Point mutations in an antibody Fv modelled against ribosomal protein uL23

The target is large ribosomal subunit protein uL23 from Phycisphaeraceae: MLDATQIIKRPIITEKTTWEAGSRNRYAFEIHKDATKPQVAASIAKLYGVRVESVATMNRKGEAKRNRYGTTTTPTVKRAIVQLHAEDSIDLY

The starting Fv, numbered sequentially along each chain: VH: EVQLVESGGGLVQPKGSLKLSCAASGFIFSAFKMNWVRQAPGKGLEWVARIRTKSHSYVTYYADSVKDRFTISRDDSQSMLYLQMNNLKTEDTAMYYCVRNKFAYWGQGTSVTVSS VL: DIQMTQSPASLSASVGETVTITCRASGNIGKELAWFQQKQGKSPQLLVYNANKLADGVPSRFSGSGSGTQYSLKINSLQPEDFGSYYCQHDDSSSVTFGGGTKLEIK

Backbone model:
Amino acid sequence: MLDATQIIKRPIITEKTTWEAGSRNRYAFEIHKDATKPQVAASIAKLYGVRVESVATMNRKGEAKRNRYGTTTTPTVKRAIVQLHAEDSIDLY
Amino acid sequence: EVQLVESGGGLVQPKGSLKLSCAASGFIFSAFKMNWVRQAPGKGLEWVARIRTKSHSYVTYYADSVKDRFTISRDDSQSMLYLQMNNLKTEDTAMYYCVRNKFAYWGQGTSVTVSS
Amino acid sequence: DIQMTQSPASLSASVGETVTITCRASGNIGKELAWFQQKQGKSPQLLVYNANKLADGVPSRFSGSGSGTQYSLKINSLQPEDFGSYYCQHDDSSSVTFGGGTKLEIK
């Protein structure tokens, strides 16, 4: 059974995600590959002490890499977009 | 269960100093902007100061009435917010509240009285 | 800097009445306005954010409205638990301003 720190891996900080955090109260996180939307919502609520309005999840496919001995693929990375209630905001971006 | 608990209030003479503390729990303190708000007896609310997170270089903002006399600071490893108050005046007499940004979560306050 | 002028300063009303409290900003604040309730001896509680959106757990008899420089808080069908003080607030990121407050007394 995964706990909240295993479900939520790290915030994803880019120019776009920073804009969405400031403008839309919407936050991007890298999450466990098997995490579900309800698990993400509960984990964010528990970790940050915030109310979650909605969660969207998506996978980013791994990057193919070539070396002298063949082709490898980096792991698929799962991402969540978390909408918080307007009364709560996170200042990490 | 977000909790904010202020301490360090008391009676102090004019031109004296006092340091207020706020212990935070129930959330990742280091991820939030924090504020101090005060309320003089029988009066309205007055915002005092704000401090941002490490991601924004701990930038601070102050009300004009306390600028250069008060210093807001934080210790993210201990989940503590502070207000150092110097050169205190009788008009600084108030209940001081620790408030998480967006102002949905307030402490119970700590009382400061500046009197001769 | 934005100044917030709140009126009336005090108000008496009976249970069941509807009351309106107003807040005027010295410049356009773009609906970045909140309302707070403070019962005697207690910390303030958020009622309304973004001018017209109710905070969690706030009864629907409360409503906020307004735009530009003029904002109102309306309390329909006043209940005994509604007495206390009310404050409007504008937060522009680098400073925060509260209105002077309205003390609501129930007869």

All structures and binding effects described here are computed, and none is measured.

1. The first mutation is VL D56->T, in CDR-L2. The aspartate forms a salt bridge with target R51 and a backbone hydrogen bond to target E87, whose negative charge lies close to its own. Predicted affinity is higher than for the starting design, so this mutant becomes the template. T56 keeps the backbone bond and adds side-chain hydrogen bonds to R51 and E87. Relief of the charge repulsion probably outweighs the lost salt bridge.

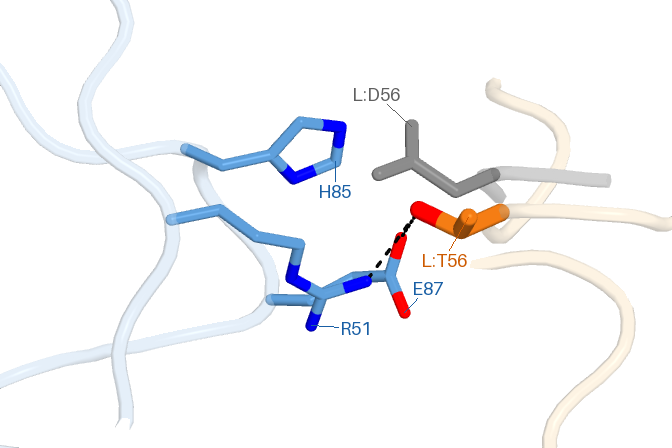
VL D56->T, with the old side chain in gray, the new one in orange, and target R51, H85 and E87 in blue. Only one of the repeated predictions is pictured each time, with dashes for its possible hydrogen bonds; the text counts only contacts that most of the models share.

2. VH A31->L enlarges a CDR-H1 residue that rests against target Y48 and L92 and shares a backbone hydrogen bond with target D91. The mutant should bind far less avidly than the template, and is dropped. Its placement on the target is uncertain, but leucine may be too large where the two backbones meet.

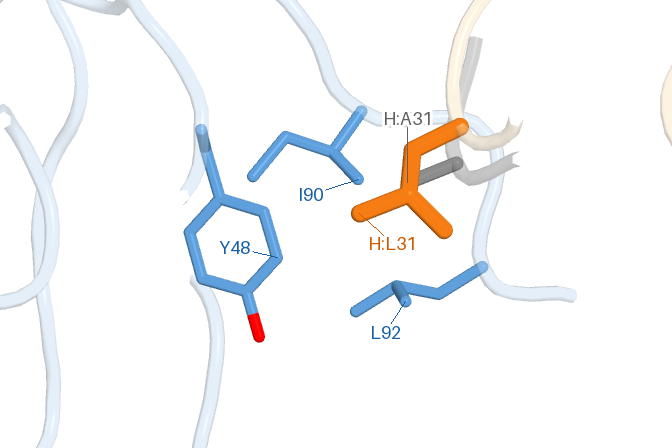
VH A31->L beside target Y48, I90 and L92.

3. VH F32->T replaces a CDR-H1 ring lying against target Y48, V50, S89 and I90. The prediction flags a possible large loss of affinity, and F32 stays. No reliable bound arrangement emerges. Threonine is probably too short and polar to cover this largely hydrophobic patch.

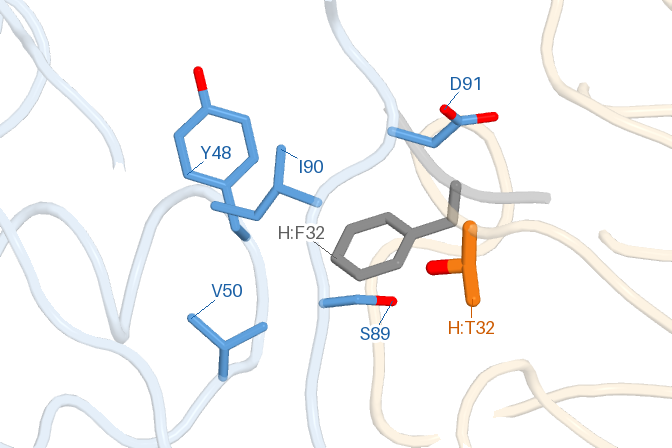
VH F32->T among target Y48, V50, S89, I90 and D91.

4. VL T56->P alters the residue that hydrogen-bonds to target R51 and E87. Predicted affinity is far lower than the template's, so threonine is retained. The modelled complex is too uncertain to assign contacts. Proline has neither a hydroxyl nor a backbone NH, and the likely cost includes the backbone bond to E87.

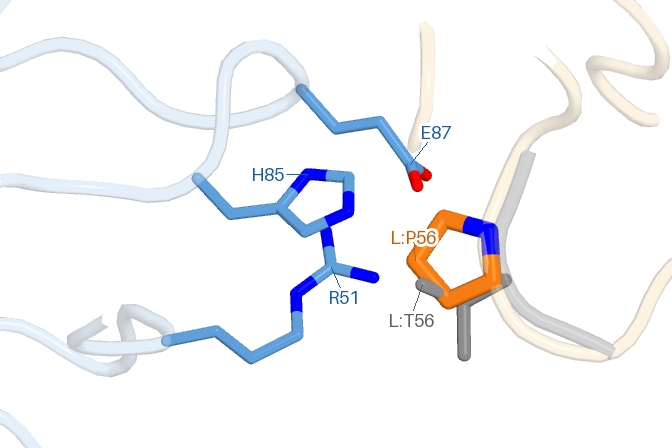
VL T56->P, overlaid on the template's pose, with target R51, H85 and E87.

5. VH F32->M exchanges the ring that touches target Y48, V50, S89 and I90 for a flexible chain. This mutant should bind more avidly than the template, and takes its place. M32 keeps only the contacts with Y48 and I90, while VH H56 gains one with target D91. Methionine presumably offers the nonpolar reach that threonine lacks and adapts to the surface better than a rigid ring.

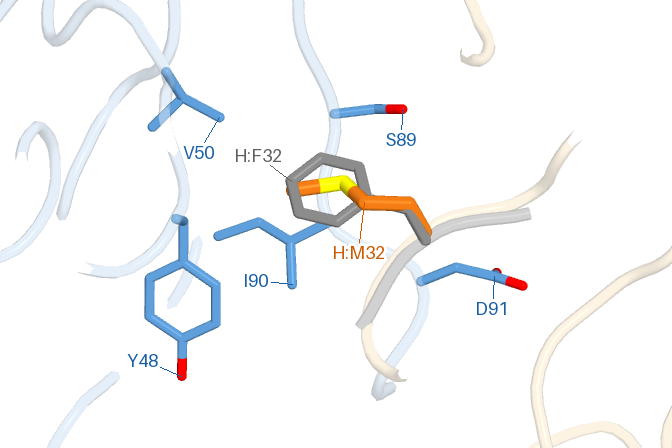
VH F32->M among target Y48, V50, S89, I90 and D91.

6. VH R100->L changes a CDR-H3 arginine that forms a salt bridge with target D88 and hydrogen bonds to the backbone of target Y48 and G49. A possible steep fall in affinity is predicted, and the template stands. The mutant cannot be placed with confidence. Leucine's side chain can make none of these polar interactions, which likely anchor the Fv.

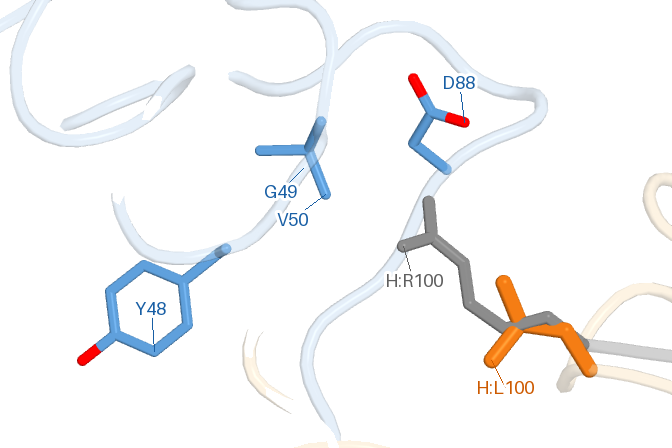
VH R100->L near target Y48, G49, V50 and D88.

7. VL D91->E lengthens a CDR-L3 residue that has no consistent contact with the target. Computed affinity is lower than the template's, and the mutation is discarded. The glutamate makes no consistent contact either, but VH K102 loses a hydrogen bond to the backbone of target A86. The effect may be indirect, through the positioning of CDR-H3.

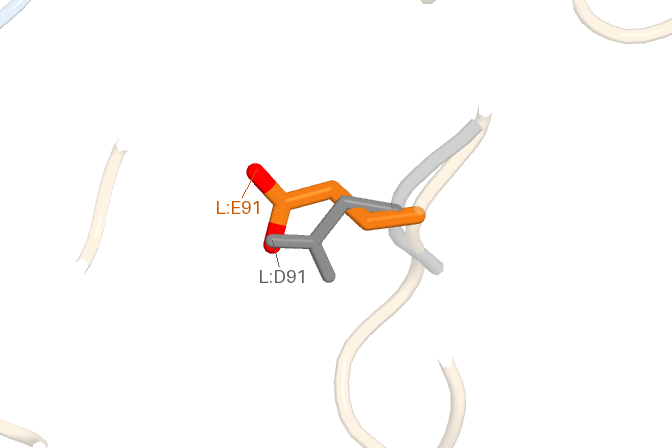
VL D91->E, with no target residue near enough to be drawn.

8. VL Y49->L replaces a framework tyrosine that lies along target H85, A86 and E87. The mutant should bind about as avidly as the template, which is kept. L49 touches A86 and E87 but not H85. VH Y105 gains contact and a hydrogen bond with target R51, while VH F27 loses target Y48 and VH K102 loses its packing against target E87 and D88. These shifts may roughly cancel.

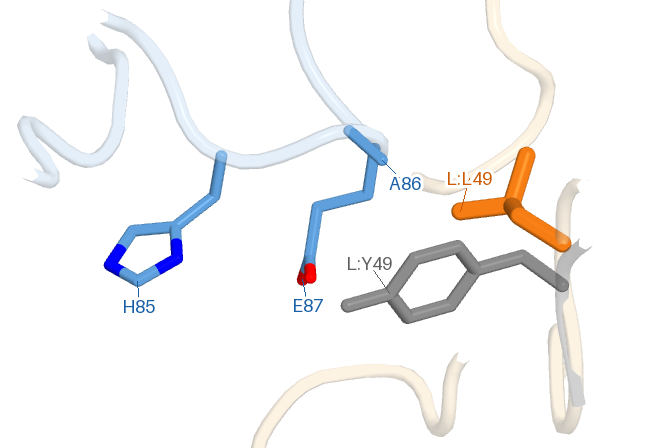
VL Y49->L beside target H85, A86 and E87.

9. VH A31->Y puts a ring in place of the methyl group touching target Y48 and L92. The prediction warns of a possible major loss of affinity, so alanine remains. Y31 keeps the backbone bond to target D91 and touches Y48 and I90. VH M32, S55 and H56 gain contacts, but VH I28 loses its backbone bond to target L47, and VH V2 and F27 lose target G49 and Y48. The added bulk seems to pry that edge of the interface open.

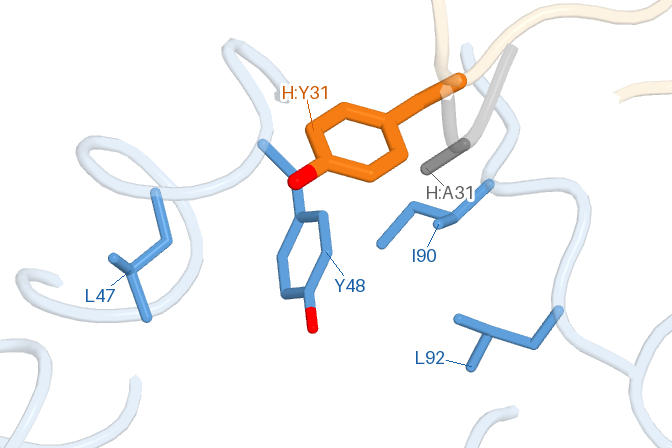
VH A31->Y among target L47, Y48, I90 and L92.

10. VH T53->V swaps a hydroxyl for a methyl in CDR-H2, where threonine touches target D91 and hydrogen-bonds to its side chain and backbone. Predicted affinity is higher than the template's, and the mutation is carried forward. V53 makes only a packing contact with D91. VH R52 and H56 lose their salt bridge and hydrogen bond to it, and VH S55 stops packing against target L92. However, the VH K33 backbone now hydrogen-bonds to D91, and VH N101 to both D91 and target S89. The aspartate appears to find better partners once threonine releases it.

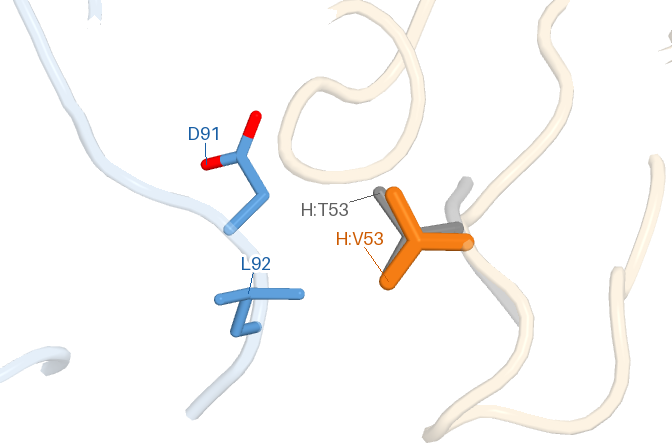
VH T53->V beside target D91 and L92.

11. VL T56->Q lengthens the neutral side chain that hydrogen-bonds to target R51 and E87. The mutant is expected to bind about as avidly as the template, and is not adopted. Q56 retains only the backbone bond to E87. This suggests that keeping that bond without a negative charge matters more than threonine's side-chain bonds.

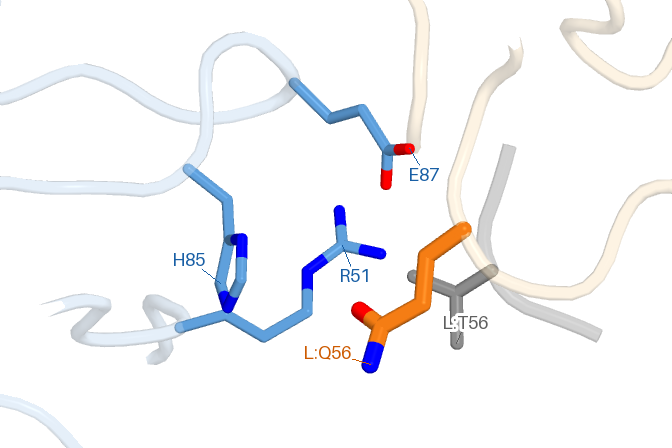
VL T56->Q near target R51, H85 and E87.

12. VH S30->G removes a CDR-H1 side chain at a position that only grazes target L92. The prediction flags this as possibly neutral for affinity, and serine stays. G30 is just as marginal a contact, although VH M32 now reaches target S89. The serine side chain probably contributes little.

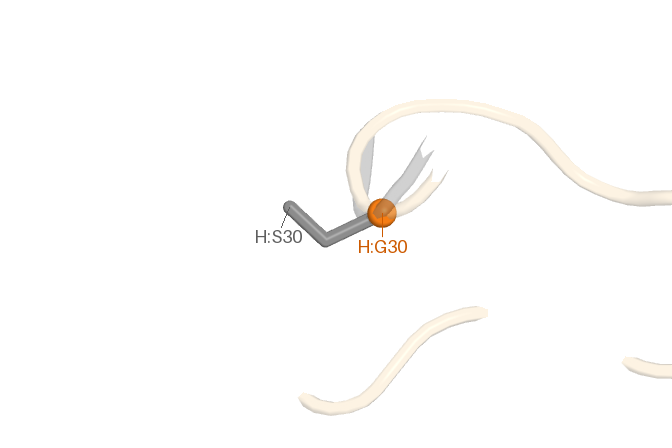
VH S30->G, with no target residue close enough to appear.

13. VH Y105->F deletes the hydroxyl of a CDR-H3 residue in faint contact with target G49, R51 and D88. Modelled affinity is lower than the template's, so tyrosine is kept. F105 brushes the same residues, and the contacts do not explain the difference. The hydroxyl may simply suit these charged surroundings.

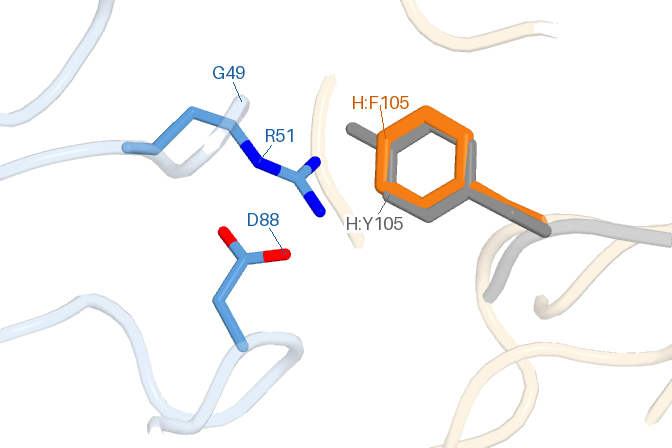
VH Y105->F near target G49, R51 and D88.

14. VH A31->W again replaces the alanine that meets target Y48, L92 and the D91 backbone. The mutant should bind much less avidly than the template, and is set aside. No dependable model of the complex results. With leucine and tyrosine faring similarly, lack of room is the likeliest reason.

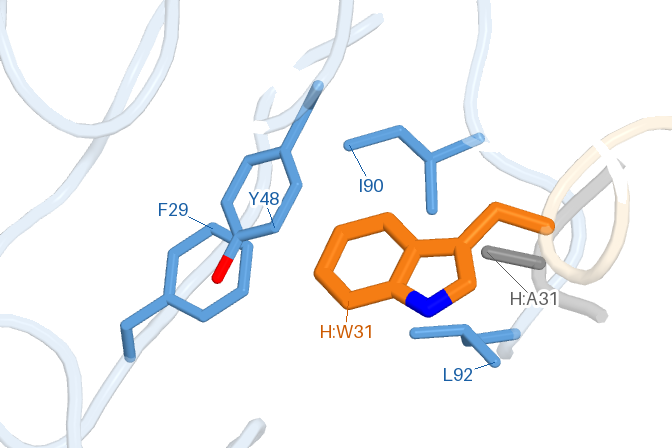
VH A31->W among target F29, Y48, I90 and L92.

15. VL A55->H enlarges a CDR-L2 residue that only just reaches target E87. A possible large drop in affinity is predicted, and the template is unchanged. H55 lies against E87 and hydrogen-bonds to it, but neighboring VL T56 loses both its backbone and side-chain bonds to that glutamate. The new contact apparently displaces a more valuable arrangement.

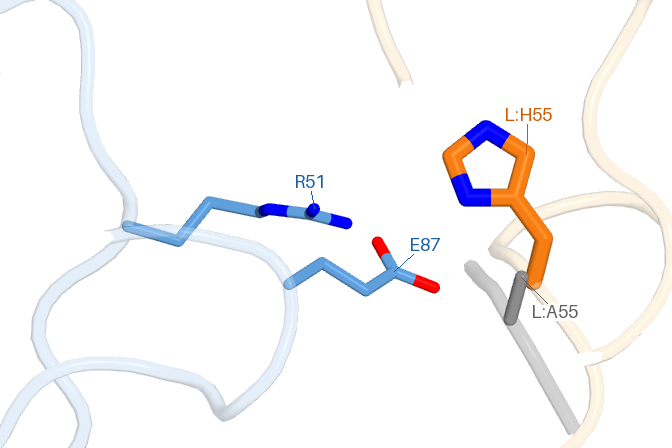
VL A55->H beside target R51 and E87.

The best design is the tenth mutant, which combines VL D56->T, VH F32->M and VH T53->V. It has a confidently modelled interface and is predicted to bind far better than the starting Fv.

Its sequence is: VH: EVQLVESGGGLVQPKGSLKLSCAASGFIFSAMKMNWVRQAPGKGLEWVARIRVKSHSYVTYYADSVKDRFTISRDDSQSMLYLQMNNLKTEDTAMYYCVRNKFAYWGQGTSVTVSS VL: DIQMTQSPASLSASVGETVTITCRASGNIGKELAWFQQKQGKSPQLLVYNANKLATGVPSRFSGSGSGTQYSLKINSLQPEDFGSYYCQHDDSSSVTFGGGTKLEIK

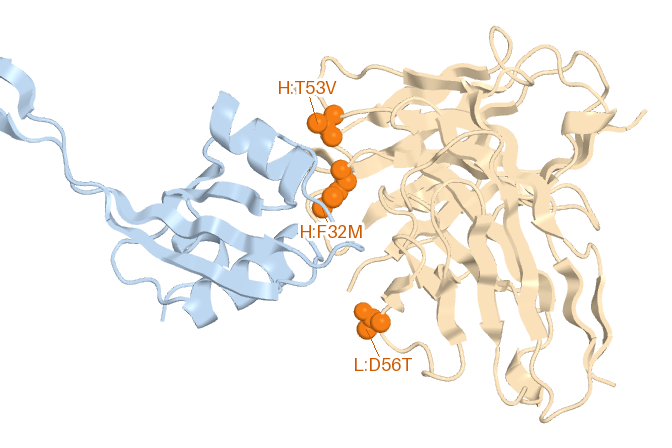
The final complex, with the target in pale blue, the Fv in pale orange and the mutated side chains as orange spheres.

The predictions favor a binder that grips both the target's helix end and adjoining loop, L47 to R51, and its tail, H85 to Y93. Around target Y48 and I90, they favor a small residue at VH 31 and a long, flexible hydrophobic one at VH 32, with the backbones of VH 28 and 31 bonded to target L47 and D91. Bulk at VH 31 and a short polar residue at VH 32 are disfavored.

The target's acidic residues each call for a different partner. D88 suits the arginine at VH 100, which also bonds to the target backbone. D91 is best served by valine at VH 53, with hydrogen bonds coming from VH K33 and N101. E87 suits a neutral residue at VL 56 that preserves the backbone bond, so aspartate and proline there, and histidine at VL 55, are best avoided. VL 49 tolerates leucine and VH 30 glycine, whereas the predictions favor keeping VH Y105 and VL D91 even though they make little or no contact with the target.